# Mutating a nanobody against a bacterial VOC family protein

Target, a VOC family protein from Bacteria (possibly one domain of a longer protein): MLDHTGIGVADVARSAAFYDAALGALGLRRVMQLPEDLGTDGIGYGRDHPIFWIDRFHPHSVKQHTAFAARSRAEVDAFHAAAMAAGGTDNGAPGLRSPATGYPQGYYAAFVLDPDGNNMEAVFRG

Starting binder, a nanobody of 116 residues: QVQLQESGGGLVQAGGSLRLSCAASGNTDSIDFGGWYRQAPGKEREFVAGILGGNTDYADSVKGRFTISRDNAKNTVYLQMNSLKPEDTAVYYCAAVTFESGKSYWGQGTQVTVSS

This is the structural model for those sequences.
């Protein structure tokens, strides 16, 4: 079971503007910062402990894919809207995905590219 | 409680070298993230160098001249500063994070003065 993961980003402040909005819509917040009072060099997002990191030290990720479990279809909608408003690039509007393309029944998801081109997804499976 | 103590600052001529140390002490001696920041008079504190899990990064202005390193047995982070320039003059602060607690700690700063 995955406990946490992370990506290296080209500009922590720019990516943080995106991830604050996108992950905030899913009820995730900054729970750790590097350093704590600045958050300029790394940020861990989660509810009670960091489950997703961005930082300036790991190799910069492009075209990486991460899907976050949403708690409702409304959260998937909010994720996409917030990520788009924070400068994300649309990569799949919120909606049901088709079993004909390999998705399970009731797979409701949205996709947005982050500032570096990583494909970030929110998914609700009912 | 963790406390950080910088040492190794001082006055040096341009082209010279200094090695800064940041020693951690207190209830836990582990450091997961270590960083060096500097602040010149009238300027914002800026990132100089950092080390996270063996990965390092540097401000563009110091790449090739400064090297950050860590001795986990001593809970100490070092900044080797070579080819120093007058524009490197600042108070240098170390910062550290322990992931077990999620807390960040700062040193009190050490003055580095580079004369032309």

Residues are counted straight along each chain as shown, so the nanobody numbers don't follow an antibody numbering scheme. No experiment stands behind what follows: the structures are modelled, and each effect on binding is a prediction scored from those modelled interfaces.

The site on the target is mostly greasy, with charge at its edges. One side of it is the stretch from M32 to L38, which runs from a strand through a loop (L34, P35) into a helix. The other side is W53 and D55 on a strand, followed by the loop residues R56, F57 and H58.

The starting binder meets this surface with all three CDRs and some framework. F33 in CDR1 rests against the target's L34 and F57. In CDR2, L52 reaches L34, D55 and F57, N55 touches F57 and hydrogen-bonds to H58, and D57 forms a salt bridge with R56. In CDR3, V97 sits on L34, F99 lies among M32, L34 and W53, and S104 hydrogen-bonds to E36. From the framework, Y37, F47 and W106 add contacts around P35, L38, D41 and F57. This binder is the first "current lead", and each mutant below is compared with the lead of its moment.

1. Would Y58R, V97I and S104P together leave the binder binding the target any differently from the current lead? In the lead, Y58 at the end of CDR2 only grazes the target's R56, V97 sits on L34, and S104 hydrogen-bonds to E36 through both its side chain and its backbone. Yes, much more weakly, by prediction, so the lead stays. The model finds no reliable placement for the new side chains. Proline has no hydroxyl to replace serine's, which may be part of the trouble, but three mutations arrive together and none can be singled out.

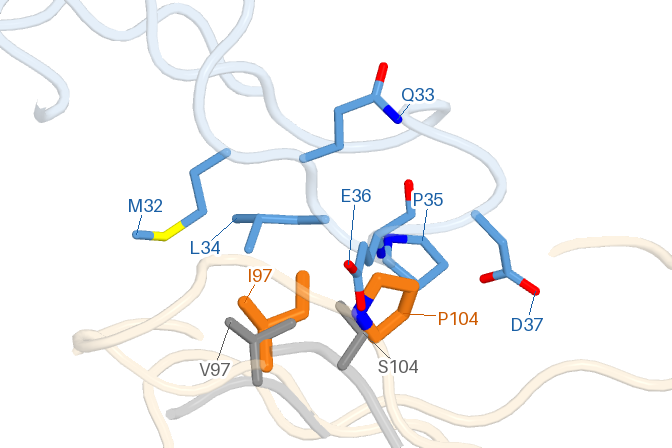
Close-up of S104P and V97I laid onto the earlier design's pose, near target residues L34, P35, E36 and D37, with old side chains gray, new ones orange and the target blue. Here and below, any dashes link polar atoms that lie close in one sampled model; the discussion ignores those that don't recur across predictions.

2. How does the double mutant D57Y and F99M alter the way the binder recognises the target? D57 in CDR2 holds the salt bridge with the target's R56 and also touches F57. F99 in CDR3 lies against M32, L34 and W53. Predicted recognition worsens by a large margin, and the lead is kept. No trustworthy pose emerges, so there are no new contacts to read. Swapping an aromatic ring for methionine beside W53 may cost good packing, though this pair can't separate that from the change at 57.

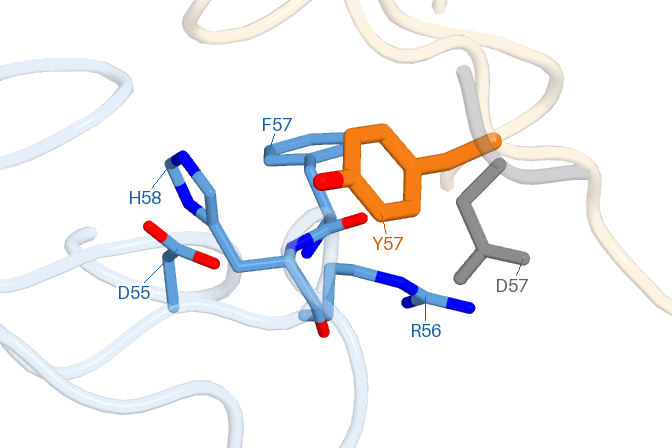
Close-up of D57Y laid onto the earlier design's pose, near target residues D55, R56, F57 and H58.

3. Does combining F33L, G50D and L52V improve binding to the target? F33 in CDR1 covers the target's L34 and F57, G50 at the start of CDR2 just reaches F57, and L52 nestles among L34, D55 and F57. No, the mutant is predicted to bind far worse, and the lead is unchanged. Again the model offers no dependable pose. Leucine at 33 and valine at 52 are both smaller than what they replace, so they may cover less of the greasy surface. The aspartate at 50 could equally be to blame.

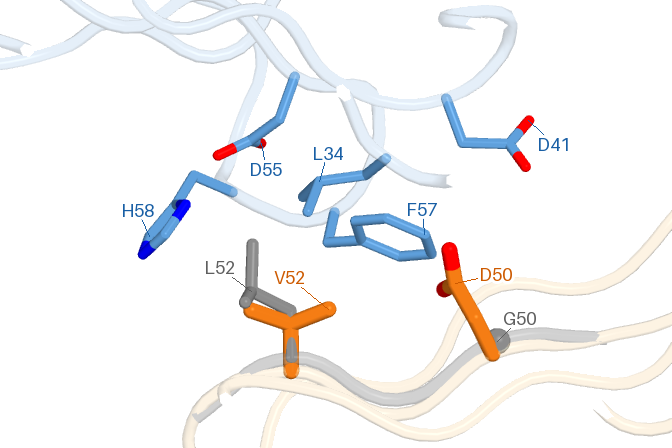
Close-up of L52V and G50D laid onto the earlier design's pose, near target residues L34, D55, F57 and H58.

4. Is the triple mutation G34S, N55G and D57L tolerated without loss of affinity? G34 in CDR1 has no steady contact with the target. N55 touches F57 and hydrogen-bonds to H58, and D57 carries the salt bridge to R56. Yes, and predicted affinity even improves, so this mutant becomes the current lead. The pose shifts. L57 still lies against R56 and F57, now without a salt bridge, while G55 only skims F57 and H58. Elsewhere, F33 gains L38, the Y37 side chain trades D41 for a hydrogen bond to the backbone of L38, and the backbone of G53 hydrogen-bonds to H58. Leucine probably suits the greasy face of F57, but the gain belongs to the three mutations jointly.

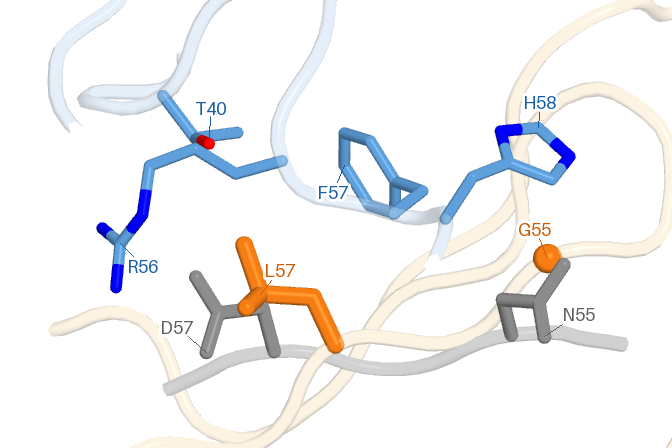
Close-up of D57L and N55G, near target residues T40, R56, F57 and H58.

5. Does F33Y leave the binding affinity of the binder intact? In the new lead, F33 rests on the target's L34, L38 and F57. Yes, predicted affinity is about the same, and the lead stays as it was. Y33 keeps all three of those contacts and adds one with T40. The two side chains share an aromatic ring and differ by a hydroxyl, so the ring probably does most of the work here, with the extra contact earning little.

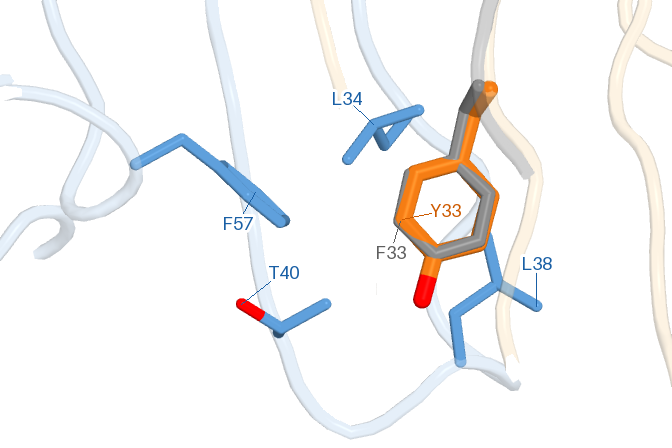
Close-up of F33Y, near target residues L34, L38, T40 and F57.

6. Answer with up, down, or flat: how does the variant carrying L57F, V97D and S104R affect binding? L57 lies on the target's R56 and F57. V97 now sits among L34, P35 and L38, and S104 hydrogen-bonds to D37. Down, and steeply, according to the prediction, so the lead holds. The model can't place the new side chains with any confidence. An aspartate at 97 would put a negative charge among greasy residues, which is a likely handicap, though the other two mutations may share the cost.

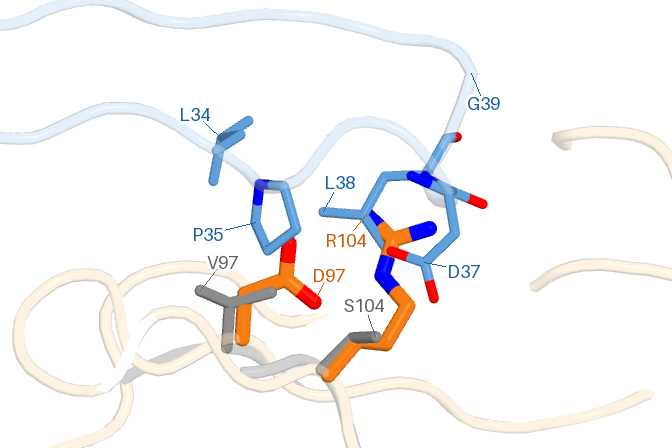
Close-up of V97D and S104R laid onto the earlier design's pose, near target residues L34, P35, D37 and L38.

7. Would V97F with S104T leave the binder binding the target any differently from the current lead? The two CDR3 positions start as before, with V97 among the target's L34, P35 and L38, and S104 hydrogen-bonded to D37. Yes, more strongly, the prediction says, and this double mutant becomes the current lead. F97 meets the same three residues and T104 keeps the hydrogen bond to D37, while W106 loses its touch on L38. Phenylalanine probably offers more greasy surface to the same spot, and threonine retains the hydroxyl. The two changes are not tested apart.

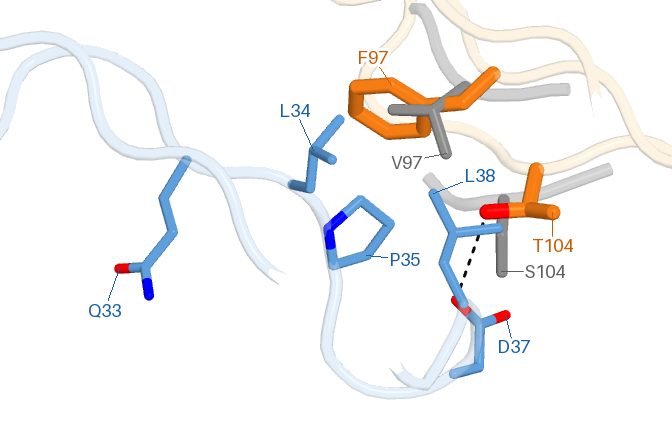
Close-up of V97F and S104T, near target residues L34, P35, D37 and L38.

8. How does the combination I51Y, G55V and T56Y alter the way the binder recognises the target? All three lie in CDR2. I51 only brushes F57, G55 skims F57 and H58, and T56 pairs with F57 backbone to backbone. Recognition is predicted to worsen greatly, and the lead is retained. No convincing pose comes out of the model. All three side chains grow, and the loop may have too little room for them this close to the target, but the result doesn't say which one matters most.

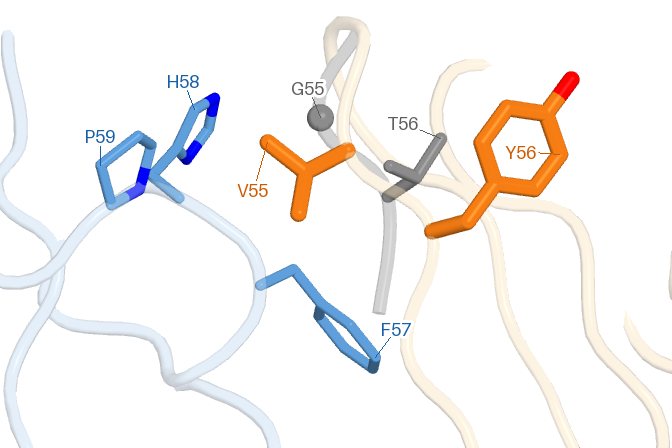
Close-up of G55V and T56Y, near target residues F57, H58 and P59.

9. Does G53F improve binding to the target? G53, in the middle of CDR2, contributes a backbone hydrogen bond to the target's H58 and has no side chain to offer. Yes, by prediction, and the mutant becomes the current lead. The backbone hydrogen bond to H58 survives, and the new ring of the binder's F53 lies against the target's W53. An aromatic side chain beside a tryptophan is a natural match, and since this is a single mutation, the predicted gain is its own.

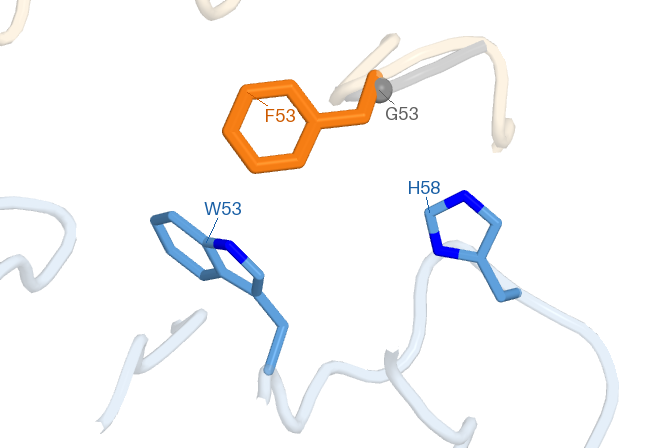
Close-up of G53F, near target residues W53 and H58.

10. Is G55N tolerated without loss of affinity? G55 skims the target's F57 and H58, between two neighbours, F53 and T56, whose backbones hydrogen-bond to H58 and F57. No, a large loss of affinity is predicted, and the lead stands. N55 does gain a fuller contact with F57, and T104 picks up L38, yet both of those neighbouring backbone hydrogen bonds disappear. A side chain at 55 probably disturbs the way this part of the loop sits against the target.

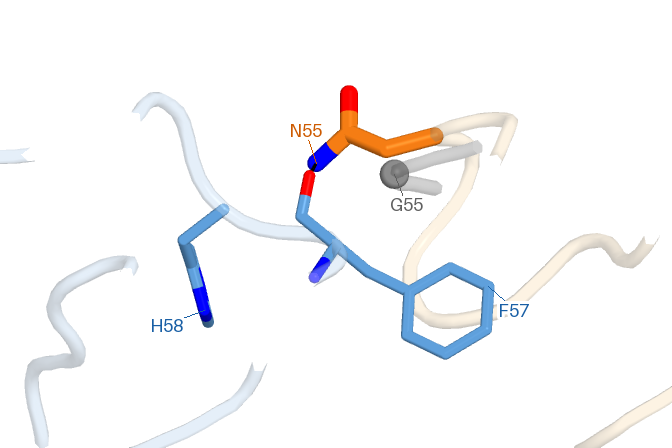
Close-up of G55N, near target residues F57 and H58.

11. Does G50D leave the binding affinity of the binder intact? G50 makes only a faint contact with F57. No, predicted affinity drops sharply, and the lead is not replaced. The model settles on no clear pose, so the new contacts are unknown. This time the mutation stands alone, so the loss is its own. A charged side chain is probably a poor neighbour for the ring of F57.

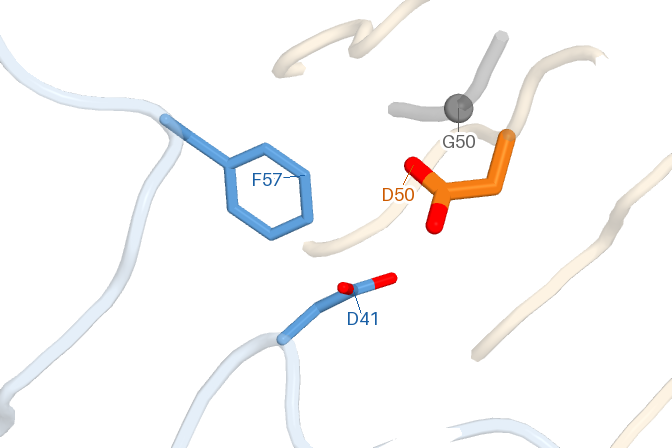
Close-up of G50D, near target residues D41 and F57.

12. Answer with up, down, or flat: how does the F33Y, L52W and T104V variant affect binding? F33 covers the target's L34, L38 and F57, L52 sits among L34, D55 and F57, and T104 now lightly touches P35, D37 and L38. Down, by a large predicted margin, leaving the lead in place. On paper the contacts look generous: Y33 adds T40, W52 adds W53 and a hydrogen bond to D55, and V104 rests on P35 and L38. The one listed loss is between F99 and L34. Tryptophan's bulk may strain the fit, but the contacts don't really explain so big a drop.

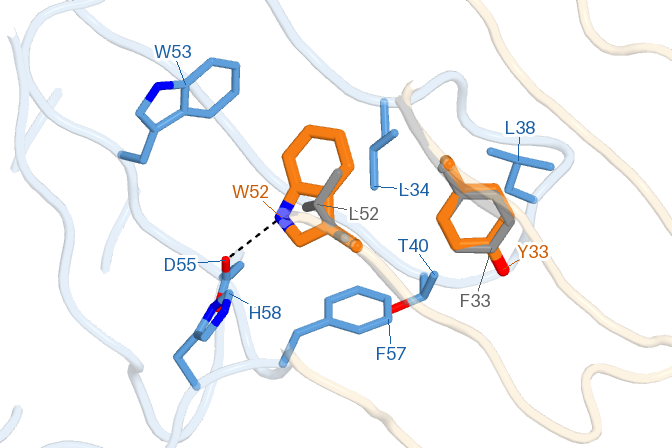
Close-up of L52W and F33Y, near target residues L34, T40, W53, D55 and F57.

13. Would G55I leave the binder binding the target any differently from the current lead? The glycine's contact with F57 and H58 is slight. Yes, far more weakly, the prediction says, and the lead remains. No firm pose is available to show where the isoleucine goes. It is greasy, as is nearby F57, so polarity is an unlikely culprit. Size is the likelier one, since there may be no space for a side chain here.

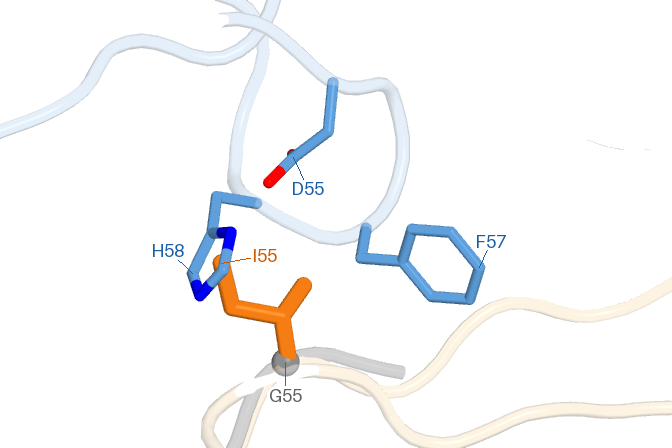
Close-up of G55I laid onto the earlier design's pose, near target residues D55, F57 and H58.

14. How does the triple mutant F53E, G55N and G102N alter the way the binder recognises the target? The binder's F53 lies on the target's W53 and hydrogen-bonds to H58 through its backbone, G55 skims F57 and H58, and G102 in CDR3 has no steady contact. Recognition is predicted to be much worse, and the lead carries on. The modelled pose is too uncertain to interpret. G55N is already costly by itself in mutant 10, which may be enough to account for the result, so the shares of F53E and G102N stay unknown.

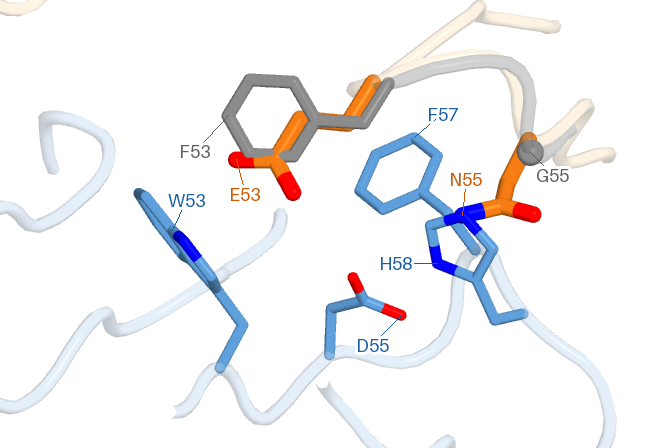
Close-up of F53E and G55N laid onto the earlier design's pose, near target residues W53, D55, F57 and H58.

15. Does L52F together with T104N improve binding to the target? L52 fits among L34, D55 and F57, while T104 lightly touches P35, D37 and L38. No, the pair is predicted to make binding far worse, and the lead is untouched. There is no reliable pose to compare. Phenylalanine is as greasy as leucine but larger, so the space around 52 may be too snug for it. The asparagine at 104 can't be cleared, however.

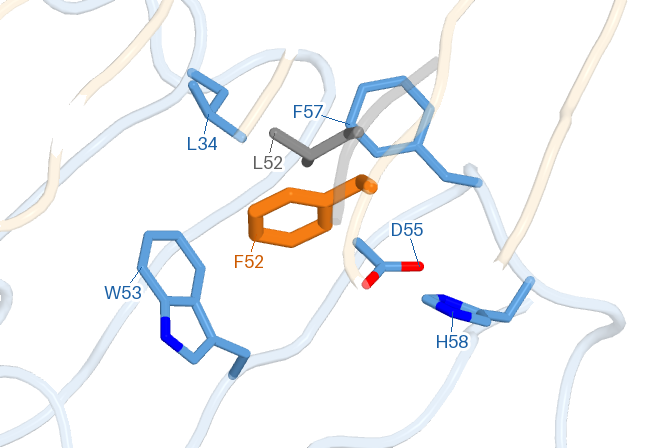
Close-up of L52F, near target residues L34, W53, D55, F57 and H58.

16. Is the combination F33L, G55L and F97L tolerated without loss of affinity? F33 covers L34, L38 and F57, F97 lies on L34, P35 and L38, and G55 skims F57 and H58. No, affinity is predicted to fall heavily, and the lead keeps its place. The model gives no steady pose. A side chain at 55 is costly in both single mutants tried there, so G55L is a reasonable suspect, although the loss of two aromatic rings may contribute.

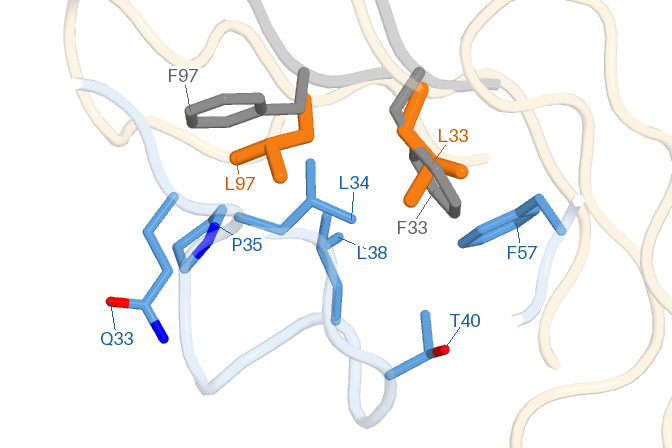
Close-up of F97L and F33L laid onto the earlier design's pose, near target residues L34, P35, L38, T40 and F57.

17. Does the pair F33M and F99M leave the binding affinity of the binder intact? F33 rests on the target's L34, L38 and F57, and F99 lies among M32, Q33, L34 and W53. No, a large drop is predicted, and the lead is kept. Here there is a pose to read. M33 loses L38, and M99 loses Q33 and L34 while finding P50. L52 and G55 gain backbone hydrogen bonds to H58, and W106 regains L38, but these don't make up the difference. Methionine is greasy but not aromatic, so the missing rings are the probable cost.

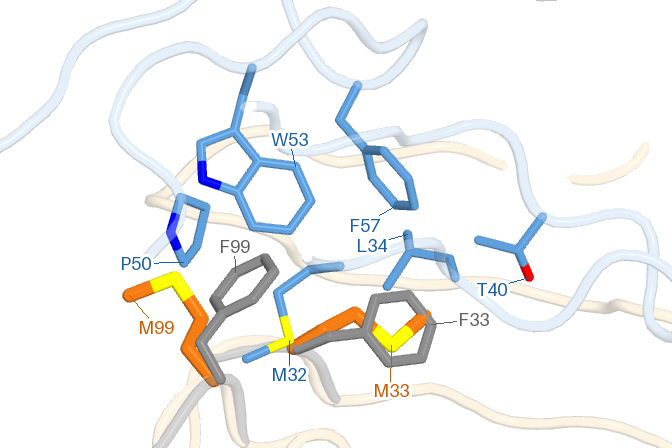
Close-up of F99M and F33M with the old binder laid onto the new pose, near target residues M32, L34, P50, W53 and F57.

18. Answer with up, down, or flat: how does the variant with G50M, F53Q and F99Y affect binding? G50 grazes F57, the binder's F53 lies on the target's W53 with its backbone hydrogen-bonded to H58, and F99 sits among M32, Q33, L34 and W53. Down, and by a lot, in the prediction, so the lead stays. The model finds no dependable pose. Glutamine has no ring to set against W53, which may account for some of the loss, but the three mutations can't be told apart.

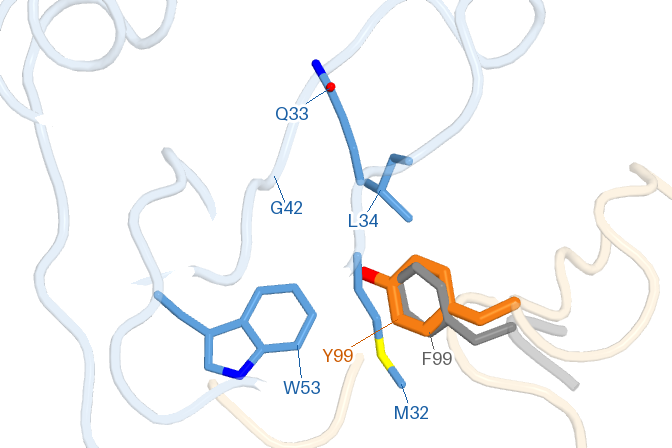
Close-up of F99Y laid onto the earlier design's pose, near target residues M32, Q33, L34 and W53.

The best design overall is therefore the lead set by mutant 9. It differs from the starting binder by G34S, G53F, N55G, D57L, V97F and S104T, and it is predicted to bind far better than that start.

Best design: QVQLQESGGGLVQAGGSLRLSCAASGNTDSIDFSGWYRQAPGKEREFVAGILFGGTLYADSVKGRFTISRDNAKNTVYLQMNSLKPEDTAVYYCAAFTFESGKTYWGQGTQVTVSS

Its modelled interface is a confident one. F33, L52 and F97 gather around L34, F99 and the binder's F53 meet W53, and L57 lies on R56 and F57. Y37 hydrogen-bonds to the backbone of L38, and the backbones of F53 and T56 hydrogen-bond to H58 and F57.

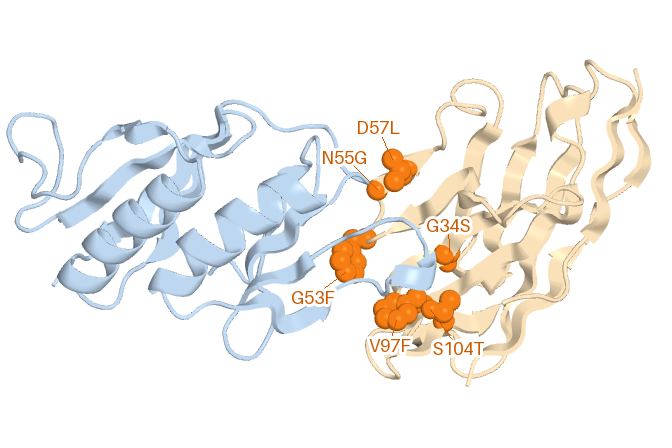
The whole final complex, target pale blue and binder pale orange, with the side chains that differ from the start shown as orange spheres.

What does this target want from a binder? The predictions favor a greasy, largely aromatic surface laid over L34, L38, W53 and F57, carried by a CDR2 loop that stays slim where it runs closest.

The firmest lessons come from single mutations. Position 53 gains from phenylalanine, which meets the target's W53; glutamate and glutamine there appear only in losing combinations. Position 55 wants glycine: asparagine and isoleucine each fail alone, and valine and leucine fail in company. Position 50 also favors glycine, since aspartate fails alone and methionine fails in a group. Position 33 accepts phenylalanine or tyrosine about equally, while leucine and methionine appear only in mutants that lose.

Other lessons are softer, because the mutations came together. Phenylalanine looks best at 99, where methionine and tyrosine occur only in losing sets. It also looks good at 97, where it arrives with a gain, while isoleucine, leucine and aspartate arrive with losses. Leucine seems to fit 52, with valine, phenylalanine and tryptophan all in losing mutants. At 57, leucine comes in with a gain despite giving up the salt bridge to R56, so that charge pair seems dispensable; tyrosine and phenylalanine there come with losses. At 104, a small side chain with a hydroxyl, serine or threonine, keeps the best company. The serine at 34 touches nothing steadily, and its share is unresolved.

What to avoid, on these predictions, is any side chain at 55, a charge at 50, and probably the loss of aromatic rings facing L34 and W53. A longer list of contacts is not a safe guide either: mutant 12 gains several and is still predicted to bind far worse.